# Reading a nanobody interface with BlaI

The starting design is a 118-residue nanobody modelled against the transcriptional regulator BlaI from Actinomycetota.

Target sequence: MFGDLEQAVMDVLWASPTAMSVRDVQAALANDRELAYTTVMTVMDRLAKKGQVTRELDGRAWQYRPSRTWVQMVANEIVGILSNGTPEQARAVLEAVHERVG

Starting nanobody: EVQLVESGGGLVQPGGSLRLSCAASDYIDRFITIGWYRQAPGKGREFVAAIILHSFPKYADSVKGRFTISRDNSKNTVYLQMNSLRAEDTAVYYCAASTNGNYPFDYWGQGTQVTVSS

Predicted complex (target, then binder):
């Protein structure tokens, strides 16, 4: 699970078809949040240390991308929740979810 | 179910302008990301521009400063204004969109041809 700002950063990165710099993420968040560059950088560095994003140097700026797709991340969380129950309970929950989402 | 239909392609001289449109069959607000890719003959698809999280535009370096992406929610349409066109911009331009942040994108149009030739 992510803190509020970590979630906002991850949402930006998952929405982007290409890797993003700290400046790109700062700009994408600017509609809702006026954040200092160093605040965004610190969060992105923390996410990298947690293995939630990877980065590559491209010219003069690090470019960040998620380590997993949004679908992969959400699926892993659901599996984690379901592991608290029996296999039969897990299958029943997945069937119920499928019914509701179509 | 969801359809994306491109229009506005054509033949134009170098330095000219074109405006591409992508009309969606559903509300464009359902797409976390919507934008444009292009494919020149014999090459792979190349990212051009997208609107991320409904509002943030991102551009490929090769088009930055010349192309502008925008959206009109009332018409369920995304636009790509292409200025200062060059021969290397010649390609089929595809509208593409994602509802859940998966890549490659979930929805693709059939494409519109842009040809820049003197």

Numbering runs sequentially along each chain. The nanobody's CDR2 carries much of the contact: Ile52 rests on BlaI Ala15, Ser16 and Pro17, Leu53 on BlaI Val12 and Ala15, and Phe56 on BlaI Met20, Asp24, Ala27 and Ala28. Nanobody Thr33 and Lys58 add hydrogen bonds, while framework Phe47 and CDR3 Tyr103 and Phe105 surround BlaI Pro17.

All structures and binding outcomes here are predictions, with no affinity measurements behind them. Each round is compared with the parent, the best design so far. Target residues are marked BlaI; the rest are the nanobody's.

## Round 1: p.Ile52Tyr + p.Leu53Tyr

What happens when two CDR2 aliphatic residues become aromatic?

Result: Predicted binding is sharply reduced, and no reliable pose emerges. The original pair lies against BlaI Val12 and Ala15 to Pro17, where two rings may be too bulky.

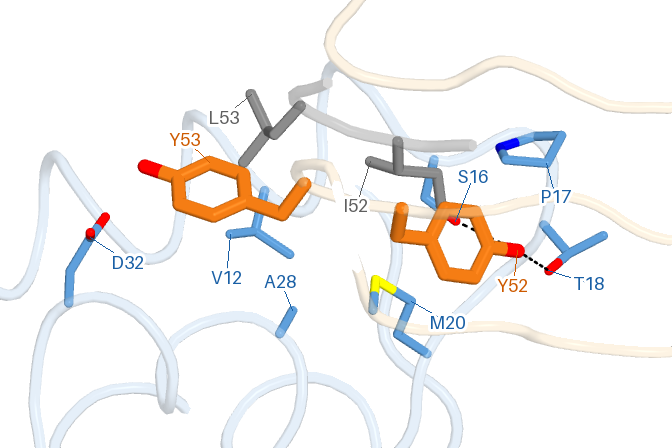
Substitutions p.Ile52Tyr + p.Leu53Tyr near BlaI Val12, Ser16 and Pro17, with old side chains gray, new ones orange and target residues blue. These views use one predicted model apiece and draw its polar contacts as dashes; the text follows the consensus of the predictions, so the two can differ.

## Round 2: p.Phe56Asn + p.Tyr103Arg

How do polar replacements for two rings fare?

Result: The variant comes out behind in the prediction, its placement uncertain. Asparagine probably cannot cover the BlaI helix as Phe56 does, though Tyr103, on BlaI Ser16 and Pro17, changes too.

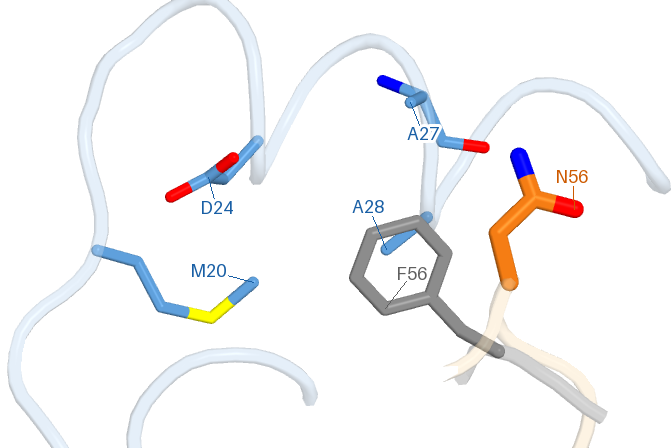
Substitution p.Phe56Asn, overlaid on the parent's pose, beside BlaI Met20, Asp24, Ala27 and Ala28.

## Round 3: p.Thr33Asp + p.Tyr103Leu

What follows from an acid in CDR1 and a leucine in CDR3?

Result: Computed binding drops steeply, with no trustworthy pose. Thr33 hydrogen-bonds to the BlaI Ala15 backbone, and aspartate, normally unable to donate such a bond, may be a poor stand-in. Losing the Tyr103 ring could also matter.

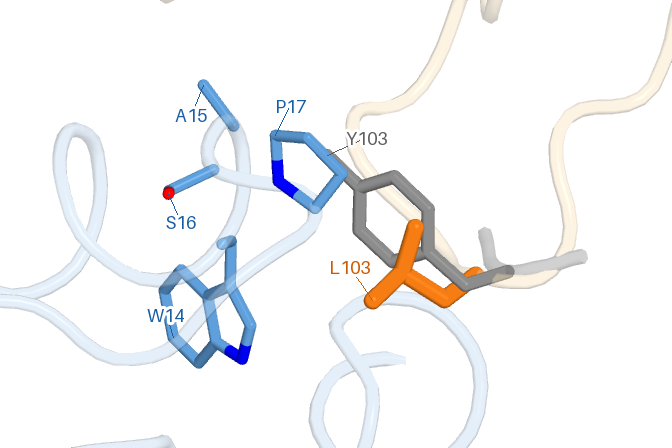
Substitution p.Tyr103Leu, overlaid on the parent's pose, beside BlaI Trp14 through Pro17.

## Round 4: p.Ala50Asn + p.Ile52Tyr + p.Leu53His

How does a more polar CDR2 compare?

Result: It is far inferior by the score and cannot be placed confidently. Ala50 only grazes BlaI Pro17, whereas Ile52 and Leu53 make substantial contact. Tyr52 recurs from round 1, making it a suspect without isolating it.

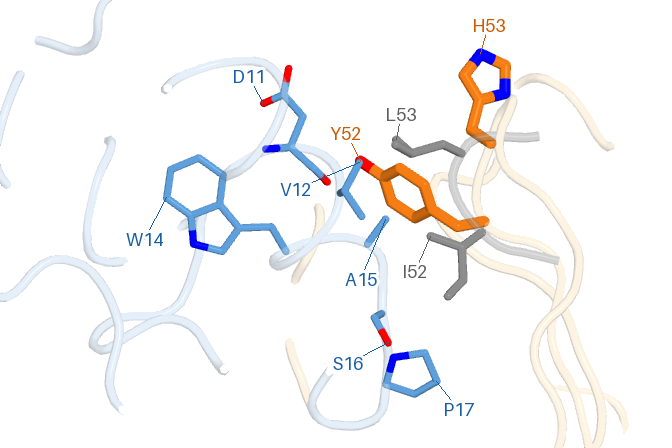
Substitutions p.Ile52Tyr + p.Leu53His, overlaid on the parent's pose, near BlaI Val12, Ala15 and Pro17.

## Round 5: p.Ile52Val + p.Ser55Glu + p.Asn102Gln

What do one shorter and two longer side chains do?

Result: Predicted binding is reduced, and the pose is unresolved. Valine may fill less space over BlaI Pro17, but Ser55, near BlaI Asn31, and Asn102, on BlaI Val71, also change, so the cause remains open.

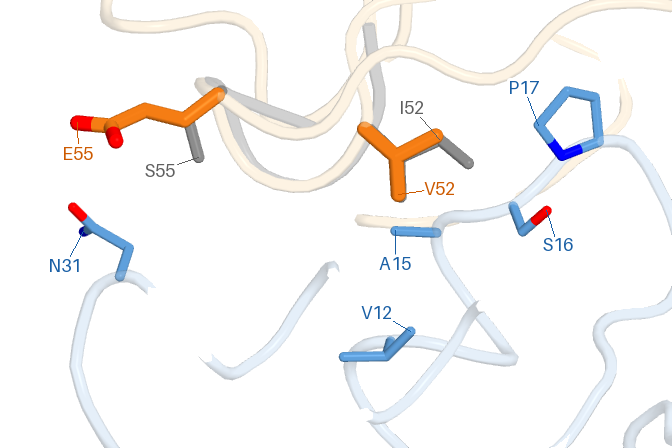
Substitutions p.Ile52Val + p.Ser55Glu near BlaI Ala15, Pro17 and Asn31.

## Round 6: p.Ser55Leu + p.Phe56Tyr

What comes of enlarging two neighbours in CDR2?

Result: The design falls far behind in the prediction, without a dependable pose. Leucine might crowd BlaI Asn31, which Ser55 only brushes; the added hydroxyl at 56 cannot be judged separately.

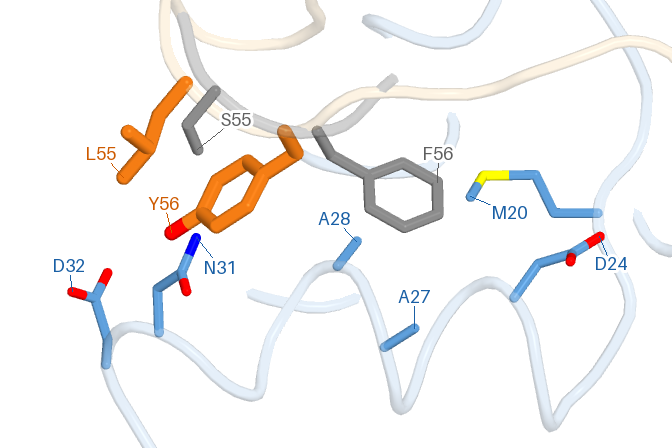
Substitutions p.Ser55Leu + p.Phe56Tyr near BlaI Asp24, Ala28 and Asn31.

## Round 7: p.Ile32Asn + p.Phe56Tyr + p.Asn102Asp

What is the effect of added polarity in all three CDRs?

Result: Predicted binding is improved, giving a new parent. Tyr56 keeps the ring's packing and hydrogen-bonds to BlaI Asp24. Asp102 bonds to the BlaI Trp70 backbone, while Asn32 loosens contact with BlaI Ala15. Credit cannot be divided, but Leu55 now looks the likelier problem in round 6.

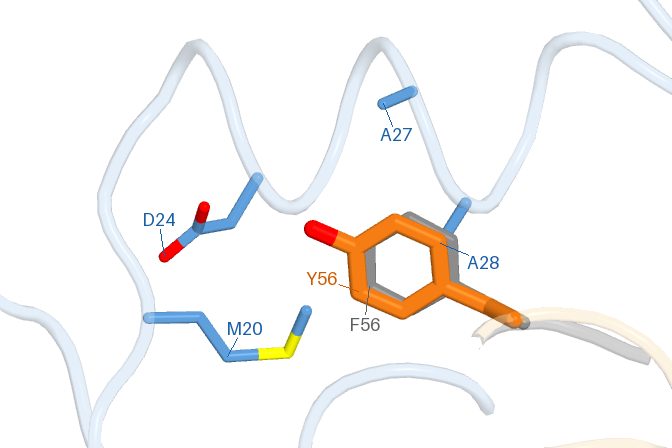
Substitution p.Phe56Tyr beside BlaI Met20, Asp24, Ala27 and Ala28.

## Round 8: p.Leu53Ser + p.Lys58His + p.Asp102Asn

What happens when two charges and a leucine are replaced?

Result: Computed binding goes down, and the pose becomes uncertain. The parent's Lys58 hydrogen-bonds to BlaI Thr18 and forms a salt bridge with BlaI Asp24, which shorter, mostly neutral histidine is unlikely to reproduce. The other substitutions may contribute.

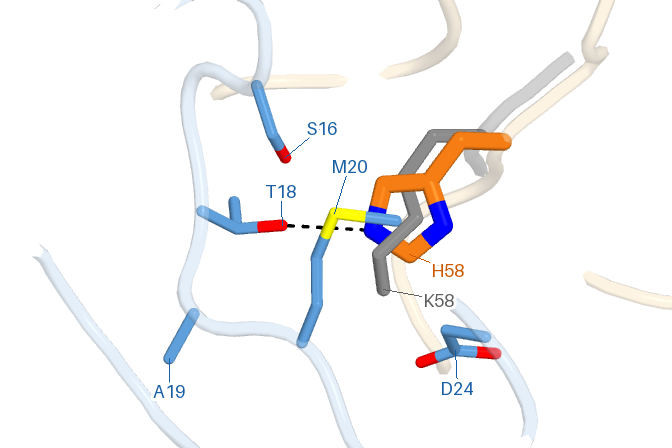
Substitution p.Lys58His near BlaI Thr18, Ala19 and Asp24.

## Round 9: p.Leu53Met + p.Phe105Leu

How do two hydrophobic exchanges play out?

Result: The variant is superior by the score and becomes the parent. Flexible Met53 keeps BlaI Val12 and Ala15 and also reaches BlaI Asp11. Leu105 gives up the contact with BlaI Pro17, which appears dispensable here.

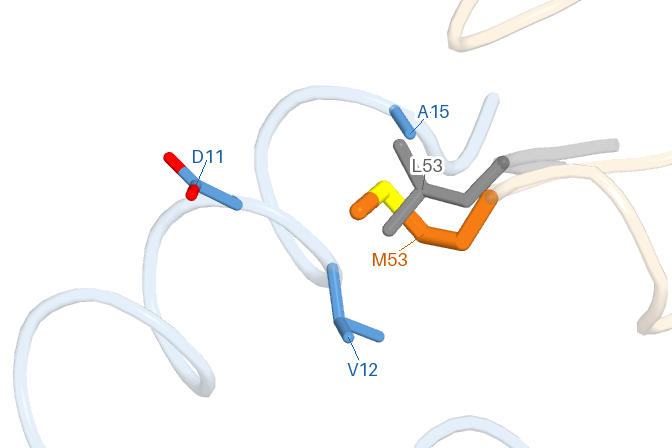
Substitution p.Leu53Met beside BlaI Asp11, Val12 and Ala15.

## Round 10: p.Ser98Phe + p.Asn100Tyr

What do two new rings in CDR3 do?

Result: Computed binding goes up, and both are carried forward. Ser98 had no lasting contact; Phe98 lies on BlaI Ala15 and Pro17. Tyr100 extends packing from BlaI Trp70 to Trp14 and Asp11, hydrogen-bonding to the latter. The added coverage plausibly outweighs losses, including Met53's reach to BlaI Asp11 and Asp102's backbone bond.

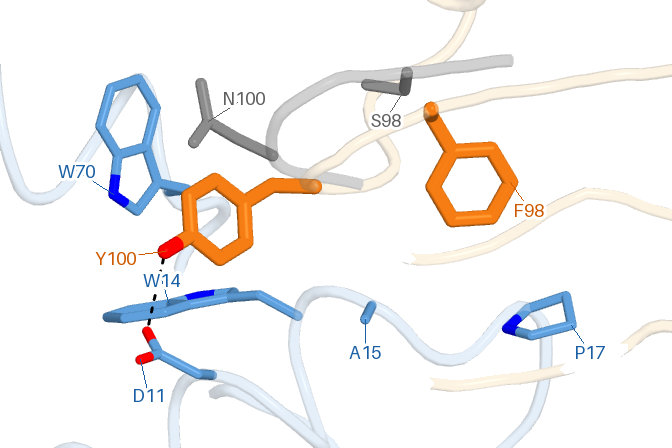
Substitutions p.Ser98Phe + p.Asn100Tyr near BlaI Asp11, Trp14, Pro17 and Trp70.

## Round 11: p.Ser55Gly + p.Phe98Leu

How does trimming two side chains compare?

Result: Predicted binding is greatly reduced. Leu98 does not hold BlaI Ala15 and Pro17, suggesting that the ring's reach matters. Gly55 loses only a faint contact but may loosen CDR2.

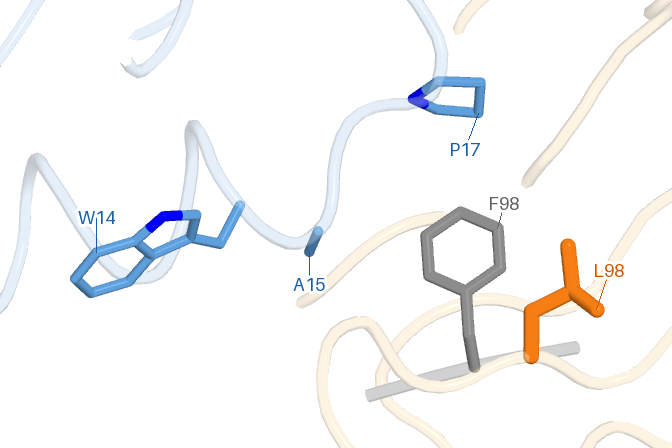
Substitution p.Phe98Leu near BlaI Trp14, Ala15 and Pro17.

## Round 12: p.Tyr100Phe + p.Leu105Tyr

What follows from removing one hydroxyl and adding a tyrosine nearby?

Result: Predicted binding is essentially unchanged, so the parent stays. Phe100 retains the packing without the BlaI Asp11 hydrogen bond, and Tyr105 settles on BlaI Val71. The ring at 100 seems more important than its hydroxyl, unless the two changes offset each other.

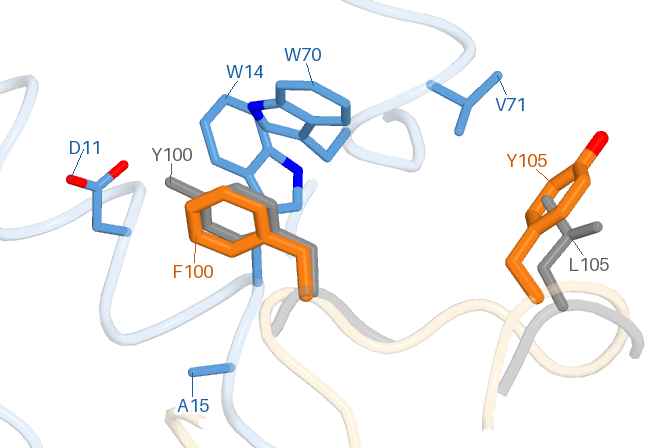
Substitutions p.Tyr100Phe + p.Leu105Tyr near BlaI Asp11, Trp14, Trp70 and Val71.

## Round 13: p.Thr99Asn + p.Tyr100Glu + p.Leu105Ile

How does CDR3 respond to an acid and two milder changes?

Result: The variant is far inferior by the score. Glu100 touches both BlaI tryptophans and bonds to the Trp70 backbone, but leaves BlaI Asp11, perhaps through charge repulsion. Asn99 and Ile105 contribute little contact, and Phe98 slips off BlaI Ala15.

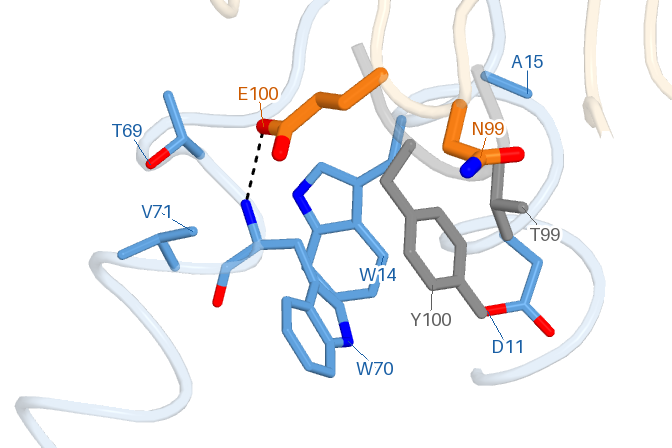
Substitutions p.Thr99Asn + p.Tyr100Glu near BlaI Asp11, Trp14, Thr69 and Trp70.

## Round 14: p.Met53Ala + p.Phe98Tyr + p.Tyr100Asn

What happens when two side chains shrink and another gains a hydroxyl?

Result: Computed binding falls sharply. Ala53 loses BlaI Val12, and Asn100 retains only BlaI Trp70. Tyr98 bonds to the backbone of BlaI Ala15 and Ser16 but leaves Pro17. Gly101's backbone bond with BlaI Trp14 also disappears.

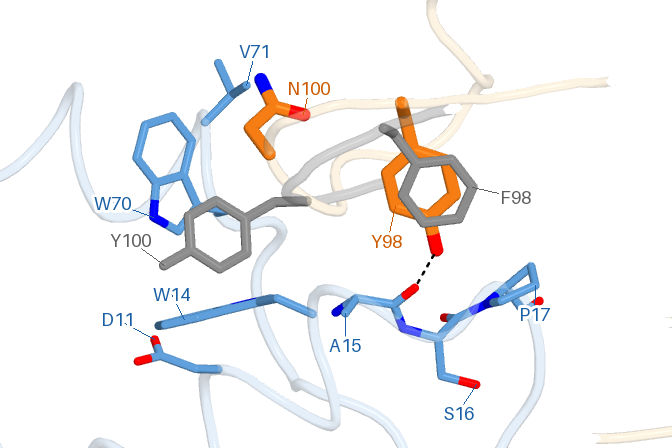
Substitutions p.Phe98Tyr + p.Tyr100Asn near BlaI Trp14, Ala15, Ser16 and Trp70.

## Round 15: p.Met53Ser + p.Lys58Pro

How do serine and proline fare in CDR2?

Result: The design lands far behind in the prediction, with no convincing pose. Proline cannot supply Lys58's bonds to BlaI Thr18, Ala19 and Asp24, and may distort the backbone. Serine offers BlaI Val12 little hydrophobic surface.

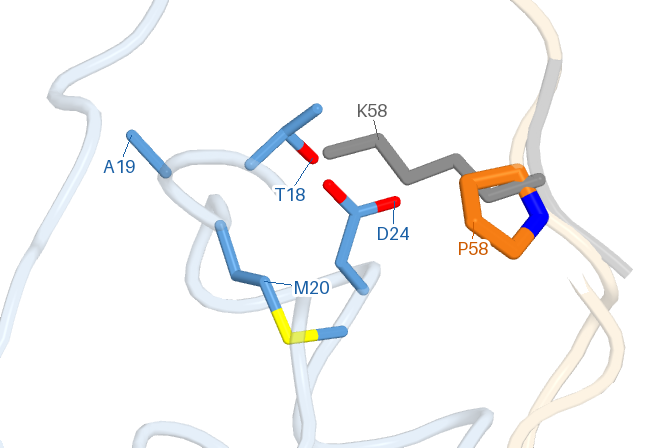
Substitution p.Lys58Pro, overlaid on the parent's pose, beside BlaI Thr18, Ala19, Met20 and Asp24.

## Round 16: p.Phe98Tyr + p.Tyr100Asn + p.Tyr103Pro

What do these three CDR3 changes do together?

Result: Predicted binding is reduced. Tyr98 again trades BlaI Pro17 for backbone hydrogen bonding, and Asn100 misses BlaI Asp11. Position 103 has no lasting contact before or after. The drop is smaller than in round 14, possibly because Met53 remains.

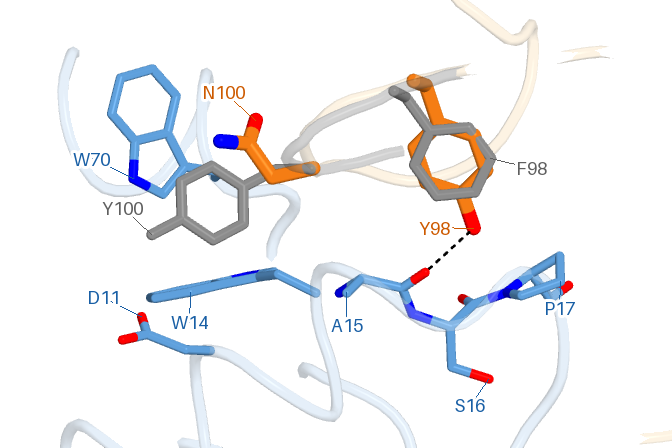
Substitutions p.Phe98Tyr + p.Tyr100Asn near BlaI Asp11, Trp14, Ala15 and Pro17.

## Round 17: p.Tyr100Phe + p.Gly101Asp

What comes of changing a ring and the adjacent glycine?

Result: Computed binding goes down steeply. Phe100 still packs, but Asp101 loses glycine's backbone bond to BlaI Trp14. Since round 12 tolerates Phe100, aspartate is the likelier cause, perhaps restricting the loop's shape.

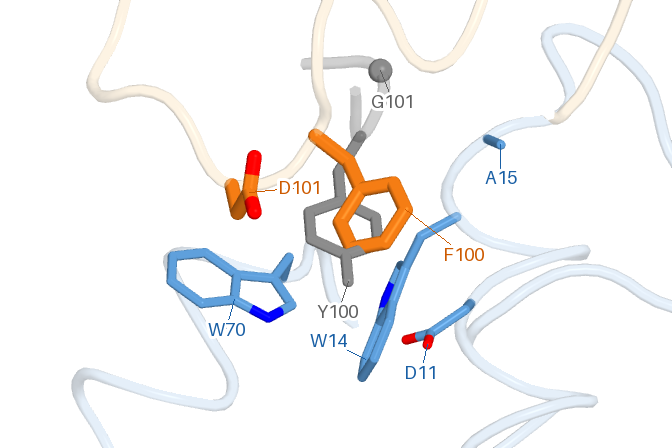
Substitutions p.Tyr100Phe + p.Gly101Asp near BlaI Asp11, Trp14, Ala15 and Trp70.

## What BlaI asks of a binder

The best design comes from round 10 and carries p.Ile32Asn + p.Leu53Met + p.Phe56Tyr + p.Ser98Phe + p.Asn100Tyr + p.Asn102Asp + p.Phe105Leu. It is far superior to the start by the score, with a confidently modelled interface.

Final nanobody: EVQLVESGGGLVQPGGSLRLSCAASDYIDRFNTIGWYRQAPGKGREFVAAIIMHSYPKYADSVKGRFTISRDNSKNTVYLQMNSLRAEDTAVYYCAAFTYGDYPLDYWGQGTQVTVSS

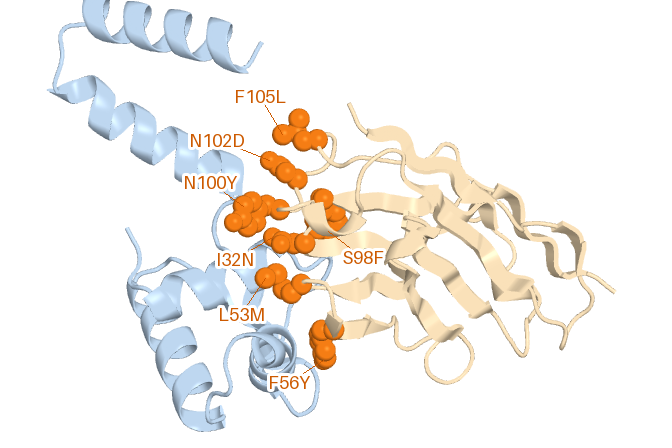
The final complex, with BlaI pale blue, the nanobody pale orange and side chains differing from the start as orange spheres.

The predictions favor hydrophobic cover over BlaI Val12, Ala15 and Pro17, supplied by Phe47, Ile52, Met53 and Phe98. They also favor Tyr56 against the helix bearing BlaI Asp24, and an aromatic ring at 100 against BlaI Trp14 and Trp70. Thr33, Lys58 and Gly101 provide the polar anchors, while position 105 appears more permissive.

Most substitutions are tested in combination, so the cautions are inferences. The predictions argue against rings at 52, very small residues at 53, replacing Ser55, Lys58 or Gly101, and exchanging the packing at 98 and 100 for backbone hydrogen bonds.